The target was the opioid growth factor receptor (OGFr) conserved domain-containing protein of Marinicauda pacifica, possibly a single domain of it. Its binding site combined helical surface with adjoining loops and mixed hydrophobic side chains with charged ones. The binder was an antibody Fv. All structures and binding effects described here were inferred by computation, and none was observed in an experiment.

Target sequence: MLTLGQNEEACVSALLEFLEGEGLPGHGLTIDEILASSNDQLERDHQFIQWVFPNRQPSRFNWSAPVLTEAEIEGICQSGVAAVYLRRALARMRKFYSETDAWMAPKDHNHLRITRILEAAALLLGIDEARRFLHFVEERVSNGETPVS

Starting design: VH: QVQLVQSGAEVKKPGSSVKVSCKASGGTFSNSFISWVRQAPGQGLEWMGWIYTGDGETNYAQKFQGRVIITADESSNTAYMELNSLKSEDTAVYYCAKMEQKKKKKGGKVSWDYDVIWGQGTMVTVSS VL: DIVLTQTPLSLPVSLGDQASISCRSSQSPNELNIFTLYHWYLQKPGQSPKLLIYKRSDRASGVPDRFSGSGSGTDFTLKISRVEAEDLGVYFCSQTDGDFVATFGAGTKLELK

Folding the sequences together gives this model.
């Protein structure tokens, strides 16, 4: 049987607390601050995606990146606060991808990010939320941009 | 013109390690994916992993997890693949590969040319 | 694990023949995999693979128009309208997924009868 530690529920999940608006462990950066970042800051920040859109797989590059447990998935899925933040995160990423175009190349590191976003949305918010983000991405890619000249 | 030039052939004993280099010239090395693929004699192509040079992130095929280390050095435009604990079945030609893409205009829409550039291959023979 | 099933594995031809090679991915249809790309490579003896077709149907630079790619879903096909001597070798189908994991078919040897 699972037992609570000496701090009871104090540190059940840093990932859930982060997705509910608390700062990152050790850094203090909040999801609100990340979502307020500029497009250039988001493009250069290689760590935020793992906390905002977590999955079940360990990062070999970033050992501090969170890895979802089944308990965390359940906790996040039942958190209305986390759901609000995750939907705001999806909106921020739609804004990012609507305002930039380099990622529409046949291969770009943002394809890894988009894949992770879709997986996390499906896992944590449900398939319909992932489909909405997907349809946005597909519309952007299929339409392409006409160069101004 | 983009070229990938690999280090020369190696003969290794079982249990040792090999480190193959892949130097890129004539293109952009930064923010690039460099993949490693091997081909045993008379066999097909087998993907080993990639590195993204923008942040050093790697992804390894499950078969090689724990034995392969892929690294990159932007100052020399060179990627490396190290394979440890060599066995005779690791005898193969090892290739690095890099995609190249170029934006162009087509019918009022942006389109892309795409190619995958391969190194010449490095034969690694593992025998006692 | 994804498997690409390539047929046929050997394709004897006469010069000037049409040739057709098929590939099927074992990847279950997943509407979220929008960055999966399908490719065709030719490897001549003693040489590195060379990209012929990417994105299922787009020819790489310098590839003659006798090569065409087609298909839908997880199925894709390479056709050669008139085989020339320089076309002989082993053809590999390939896919890269949204995590840029590459998978290769077993190869089809295009050879003279």
């Amino acid at each position: 049987m699972l037992t609570l530690g000496q701090n009871e529920e104090a540190c059940v999940s840093a990932l859930l607390e982060f997705l509910e608006g608390e700062g990152l462990p050790g850094h203090g950066l909040t999801i609100d601050e990340i979502l307020a970042s500029s497009n250039d800051q988001l493009e250069r920040d290689h760590q935020f995606i793992q906390w905002v859109f977590p999955n079940r797989q360990p990062s070999r590059f970033n050992w501090s990146a969170p890895v979802l447990t089944e308990a965390e998935i359940e906790g996040i899925c039942q958190s209305g606060v986390a759901a609000v933040y995750l939907r705001r995160a999806l909106a921020r990423m739609r804004k990012f991808y609507s305002e930039t175009d380099a990622w529409m190349a046949p291969k770009d590191h943002n394809h890894l990010r988009i894949t992770r976003i879709l997986e996390a949305a499906a896992l944590l918010l449900g398939i319909d939320e992932a489909r909405r983000f997907l349809h946005f991405v597909e519309e952007r890619v299929s339409n392409g941009e006409t160069p101004v000249s | 013109q983009v070229q990938l030039v690999q280090s020369g052939a190696e003969v290794k004993k079982p249990g040792s390690s090999v480190k193959v280099s892949c130097k890129a010239s004539g293109g952009t090395f930064s923010n690039s994916f460099i993949s490693w693929v091997r081909q045993a004699p008379g066999q097909g192509l087998e993907w080993m992993g990639w590195i993204y040079t923008g942040d050093g992130e790697t992804n390894y095929a499950q078969k090689f997890q724990g034995r392969v280390i892929i690294t990159a050095d932007e100052s020399s435009n060179t990627a490396y693949m190290e394979l440890n604990s060599l066995k005779s079945e690791d005898t193969a030609v090892y290739y690095c590969a890099k995609m190249e893409q170029k934006k162009k205009k087509k019918g009022g829409k942006v389109s892309w040319d795409y190619d995958v550039i391969w190194g010449q291959g490095t034969m690694v023979t593992v025998s006692s | 694990d994804i498997v690409l099933t390539q047929t046929p594995l050997s394709l004897p031809v006469s010069l000037g023949d049409q040739a057709s090679i098929s590939c099927r991915s074992s990847q279950s249809p997943n509407e979220l995999n929008i960055f999966t790309l399908y490719h065709w490579y030719l490897q001549k003896p003693g040489q590195s693979p060379k990209l012929l077709i990417y994105k299922r149907s787009d020819r790489a630079s310098g590839v003659p128009d006798r090569f065409s790619g087609s298909g839908s879903g997880t199925d894709f096909t390479l056709k050669i309208s008139r085989v020339e001597a320089e076309d002989l070798g082993v053809y590999f189908c390939s896919q890269t997924d949204g995590d840029f994991v590459a998978t290769f078919g077993a190869g089809t040897k295009l050879e003279l009868k």

Numbering runs sequentially along each chain, without an antibody numbering scheme. Binder residues are marked VH or VL, and unmarked residues belong to the target. Each candidate was built on the baseline, the best design up to that point, and compared with it.

The first candidate, VH S111Y in CDR-H3, left computed binding about the same. Neither serine nor tyrosine made a lasting contact with the target, so the added ring apparently had nothing to rest against.

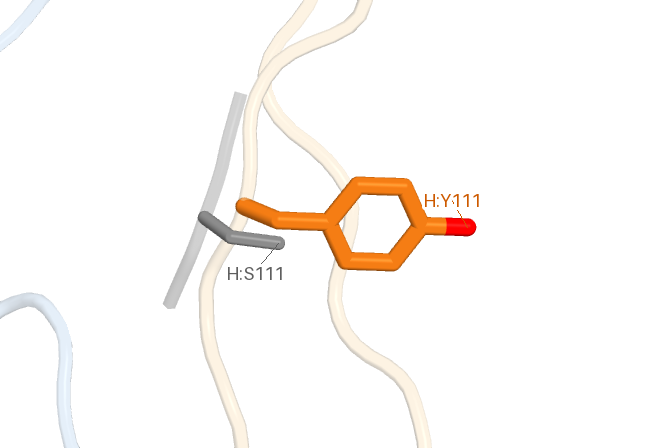
VH S111Y, with no target residue near enough to draw; close-ups show old side chains in gray, new ones in orange and target residues in blue. Here and below, any dashes link polar atoms that lie close in one sampled model; a bond that most other predictions lack is treated as absent in the text.

VH Y52V in CDR-H2 with VL L32P in CDR-L1 was predicted to be very harmful. The tyrosine had lain against H109 and the leucine against A130. The mutant could not be placed reliably on the target, so its contacts were unknown. Valine has less reach and proline restricts the backbone, but either mutation could have been responsible.

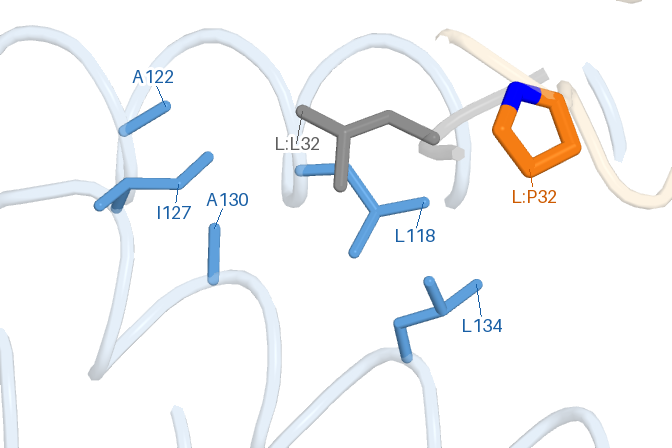
VL L32P, with the variant laid onto the earlier pose, near L118, A122, I127, A130 and L134.

With VH Y52D alone, computed binding went down. Aspartate only grazed H109, while VH F33 lost its packing on H109 and L112, and VH W50 lost L112. A new backbone hydrogen bond from VH V110 to G144 did not compensate. The tyrosine probably both covered the histidine and helped seat the neighboring aromatics.

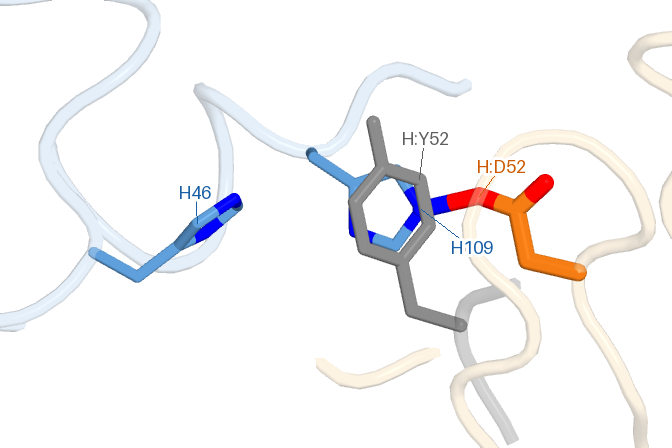
VH Y52D beside target H46 and H109.

VL N33Q, in CDR-L1, was predicted to stabilize the complex. Asparagine had made no persistent contact, whereas glutamine, one methylene longer, just reached T115 and E119. Next door, VL I34 gained packing on L118. The benefit may have come as much from this hydrophobic contact as from the amide itself. The candidate became the baseline.

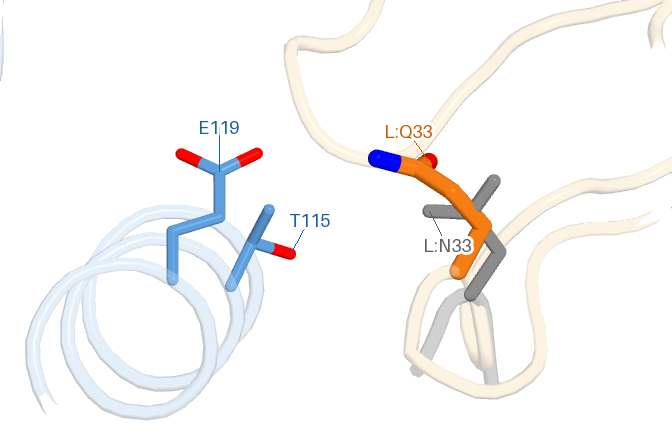
VL N33Q near target T115 and E119.

Computed binding went up with the CDR-L3 pair VL G98P and VL D99N. Proline gave up glycine's backbone hydrogen bond to T115 and only brushed H111, L112 and T115. The aspartate had sat close to the similarly charged E119, and its neutral replacement packed on L112. Elsewhere, CDR-H3 gained contacts with D101, M104 and G144, while CDR-L1 lost packing on I127, A130 and R131. Relief of charge repulsion was a plausible explanation, although the pair was not separated. Both mutations were carried forward.

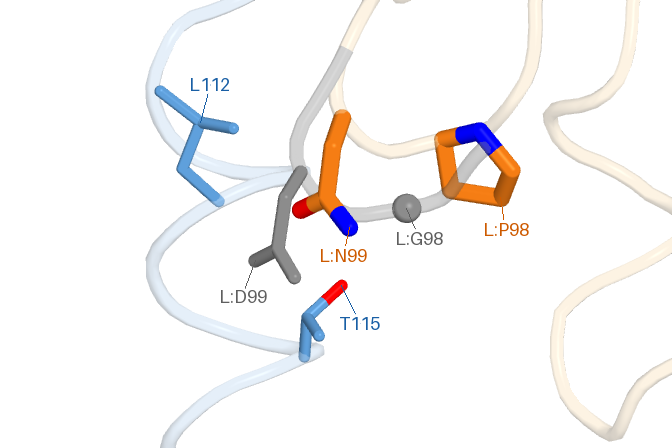
VL G98P and VL D99N with target L112 and T115.

VH F33A, in CDR-H1, was predicted to destabilize the complex. The phenyl ring had spanned K107, D108, H109 and L112, whereas alanine kept only a faint contact with K107. VL F100 also lost H111, although VL F35 gained V141. A methyl group apparently could not fill the space where the target's loop met its helix.

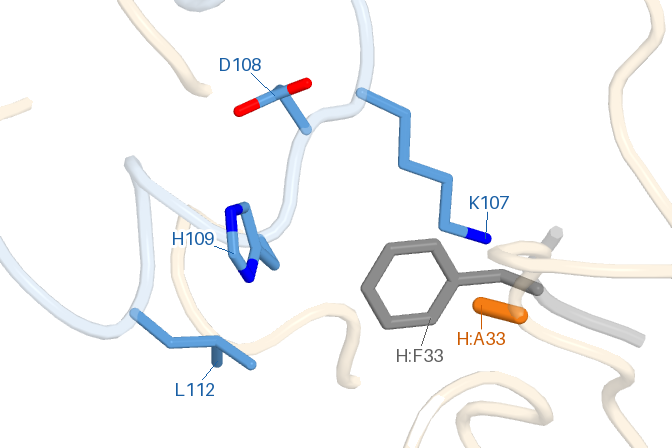
VH F33A among target K107, D108, H109 and L112.

The next candidate combined VH Y52M and VH G54A in CDR-H2, and computed binding fell. Methionine did not maintain the tyrosine's contact with H109, and alanine lost the glycine's light touch on H46. VH Y60 gained packing on R60, while VH K109 left G144. The result fitted a preference for a ring over a flexible chain at VH position 52, though the alanine may have contributed.

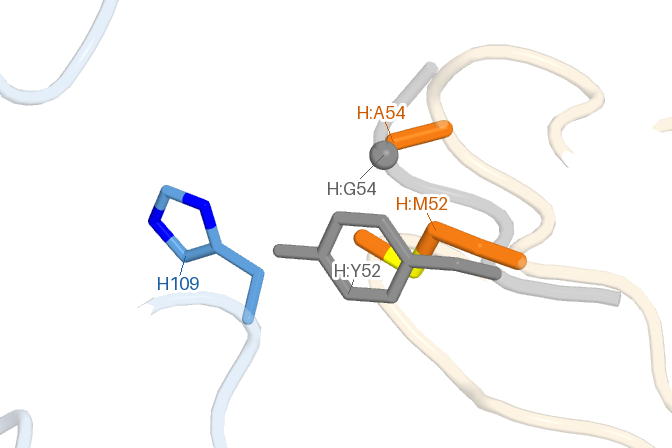
VH Y52M and VH G54A with target H109.

Together, VH M99D and VH Q101N in CDR-H3 were predicted to be helpful. Methionine had merely packed on K107, whereas aspartate kept that packing and added a salt bridge. The shorter asparagine retained glutamine's hydrogen bond to the K107 backbone and its contact with P106, and also packed on A105. CDR-L1 regained its packing on I127, A130 and R131, while contacts with G144 and E138 were lost. The pair seemed to complement both the charge and the backbone of K107, but the credit could not be divided. Both mutations entered the baseline.

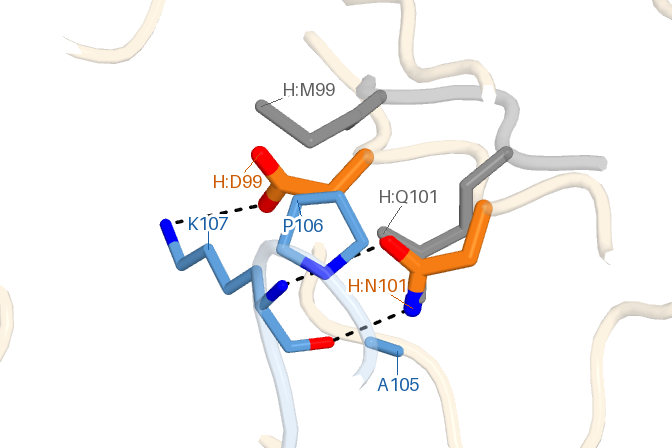
VH M99D and VH Q101N against target A105, P106 and K107.

VH V110I in CDR-H3, with the reversion VL P98G, was predicted to be harmless but brought no gain. Valine had skimmed T146 and P147, and isoleucine was equally loose near D101 and G144 to T146. Glycine exchanged the proline's packing on T115 for the original backbone hydrogen bond. The proline thus looked dispensable, hinting that VL D99N had mattered more in the earlier pair. The baseline was kept.

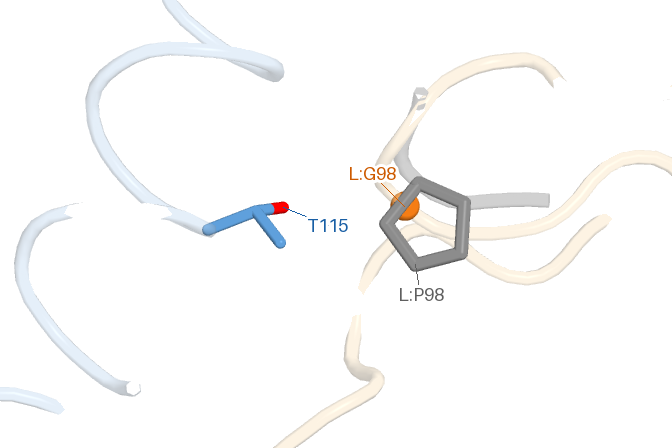
VL P98G beside target T115.

Computed binding hardly moved with VH G108A. This CDR-H3 position had no consistent target contact before or after the mutation, which probably explained why an extra methyl group made so little difference.

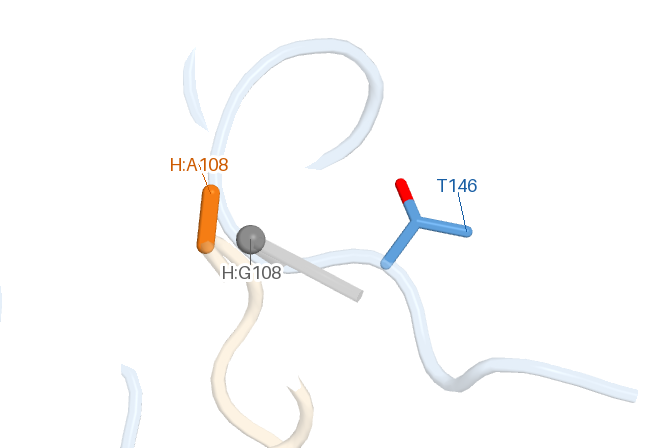
VH G108A with target T146.

VH T58S in CDR-H2 and VL P98Q in CDR-L3 were jointly predicted to be neutral. Serine packed on F61, which threonine had only grazed. Glutamine kept the proline's packing on T115 and added a backbone hydrogen bond to it. These extra contacts brought no evident advantage, and the baseline stood.

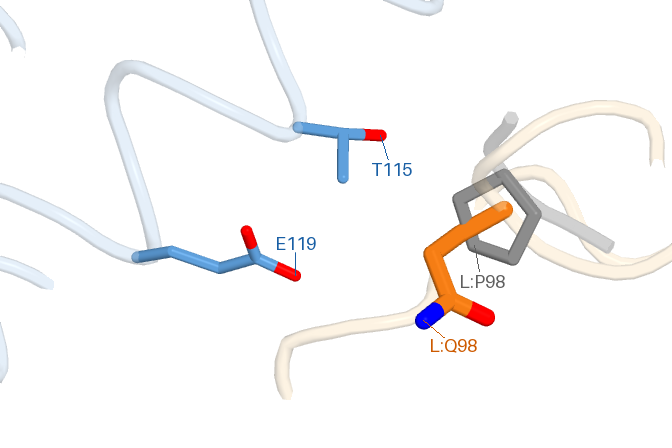
VL P98Q near target T115 and E119.

A strong destabilization was predicted for VH W112I with VH Y114I, both in CDR-H3. Tryptophan had covered M104, A105 and P106, but isoleucine held only A105. The other isoleucine kept the tyrosine's contact with P106 and added K107. VH N101 lost its packing on A105 and P106 and its hydrogen bond to the K107 backbone. New contacts from VL I34 to E138 and VL K55 to P106 did not make up the difference. The broad rings may have both covered the target loop and positioned the asparagine.

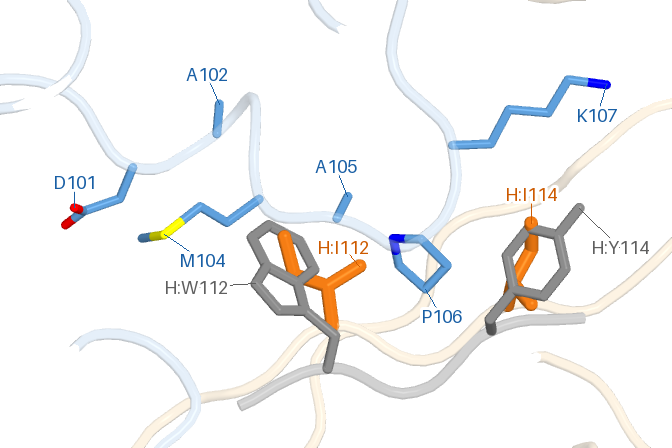
VH W112I and VH Y114I beside target D101, A102 and M104 to K107.

VH F33D with VH Y52F lowered computed binding. Aspartate abandoned the phenylalanine's packing on K107 and L112 and scarcely reached H109. At VH position 52, the new ring kept H109 and added H46. VH W50 and VH E57 also gained contacts with H109, but VH G54 lost its backbone hydrogen bond to H46 and VH N101 lost P106. Given the earlier alanine result, removal of the VH F33 ring was the likelier cause, and the effect of VH Y52F alone remained unknown.

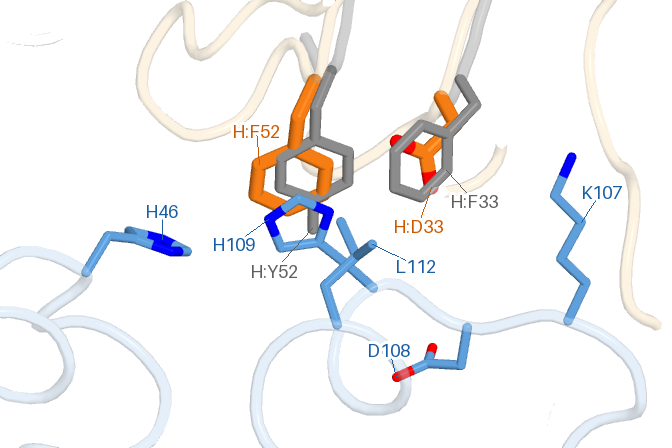
VH F33D and VH Y52F with target H46, K107, D108, H109 and L112.

The CDR-H3 pair VH D113H and VH Y114I was predicted to be harmful. Histidine brushed P106 as aspartate had, and isoleucine packed on it as tyrosine had, so the contacts did not explain the loss. The drop was smaller than when VH Y114I accompanied VH W112I, which hinted at a role for the tryptophan.

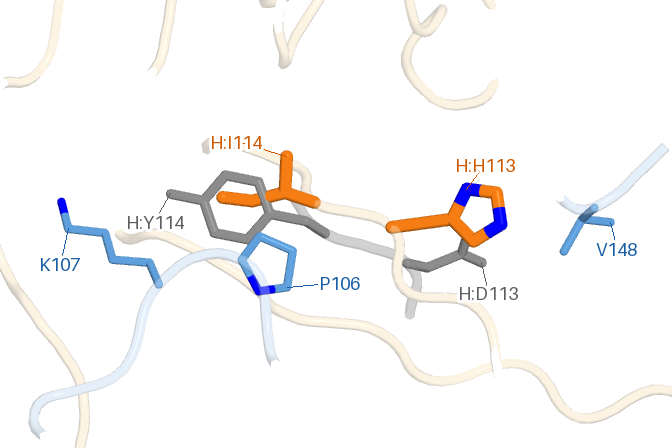
VH D113H and VH Y114I near target P106, K107 and V148.

VH K109H, also in CDR-H3, had no appreciable effect on computed binding. Lysine had lightly touched E145 and T146, and histidine did the same with T146, P147 and V148. Neither seemed to grip this end of the target chain.

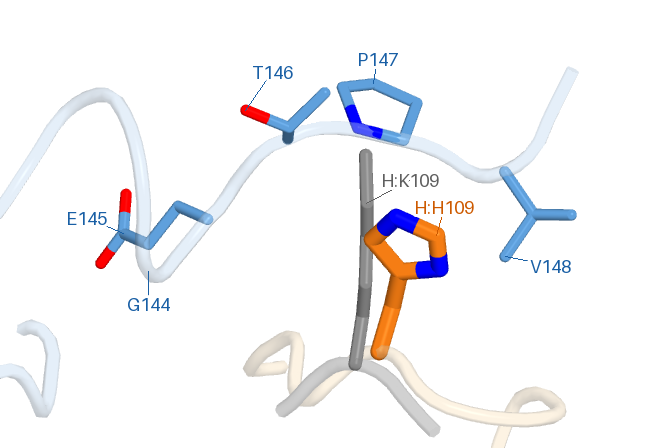
VH K109H alongside target G144 to V148.

Computed binding went down sharply with VH D99G and VH W112S. Glycine lost both the packing and the salt bridge with K107. Serine retained only P106 from the tryptophan's footprint, leaving M104 and A105. VH N101 also lost P106, while VH N59 gained a hydrogen bond to R60. Both mutations stripped contacts from the same stretch of the target, and their shares could not be distinguished.

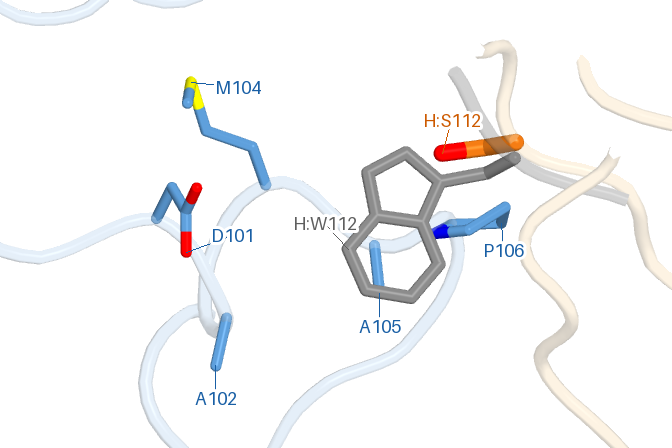
VH W112S beside target D101, A102, M104, A105 and P106.

VH D99F with VL L32T was predicted to destabilize the complex greatly. Phenylalanine still packed on K107 but could not pair with its charge, and VH F33 lost contact with that lysine. Leucine had rested on L118, I127 and A130, whereas the smaller, polar threonine only skirted L134 and E138. VL E31 lost its packing and salt bridge with R131. New contacts from VL F35 to W103 and VL P98 to T115 fell short. Either disrupted region could have driven the loss.

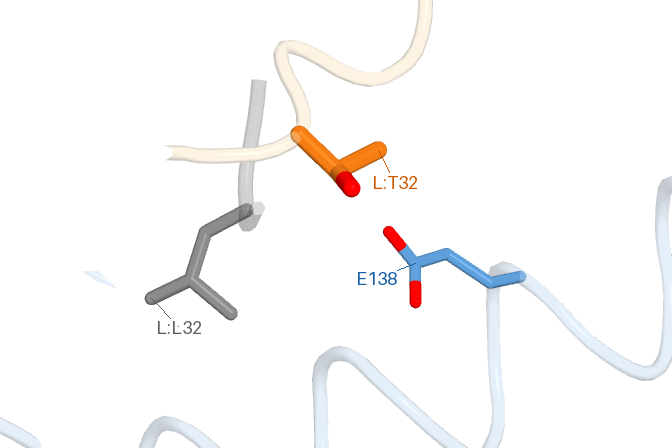
VL L32T near target E138, with the old binder laid onto the new pose.

The best design overall carried VL N33Q, VL G98P, VL D99N, VH M99D and VH Q101N. Its computed binding was far above that of the starting design, and its interface was predicted with confidence.

Final design: VH: QVQLVQSGAEVKKPGSSVKVSCKASGGTFSNSFISWVRQAPGQGLEWMGWIYTGDGETNYAQKFQGRVIITADESSNTAYMELNSLKSEDTAVYYCAKDENKKKKKGGKVSWDYDVIWGQGTMVTVSS VL: DIVLTQTPLSLPVSLGDQASISCRSSQSPNELQIFTLYHWYLQKPGQSPKLLIYKRSDRASGVPDRFSGSGSGTDFTLKISRVEAEDLGVYFCSQTDPNFVATFGAGTKLELK

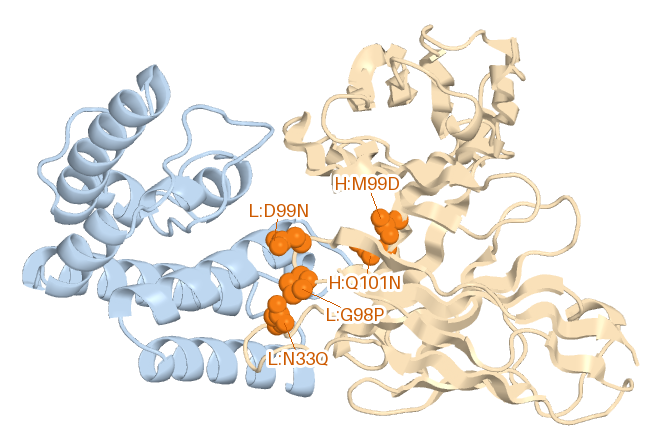
The whole final complex, with the target in pale blue, the binder in pale orange and side chains that differ from the start as orange spheres.

The predictions favored a binder that enclosed the target from M104 to L112. Aromatics at VH F33 and VH Y52 covered H109, supported by VH W50 and VL F100 on L112, while VH W112 and VH Y114 lay on P106. Among these rings, the preferred polar pair was an acid at VH position 99 for the charge of K107 and a short amide at VH position 101 for its backbone.

On the helices, the favored design placed hydrophobic VL L32, VL I34 and VL F35 against nonpolar surface and paired VL E31 with R131. Near E119, the predictions preferred glutamine at VL position 33 and a neutral amide at VL position 99, although neither was a firm contact in the final model. VL position 98 and VH positions 108 to 111 appeared tolerant but unrewarding. They argued most directly against giving up the rings at VH positions 33 and 52. On the evidence of paired mutations, they also disfavored removing the rings on P106, the acid beside K107 or the leucine at VL position 32, and keeping an acid next to E119.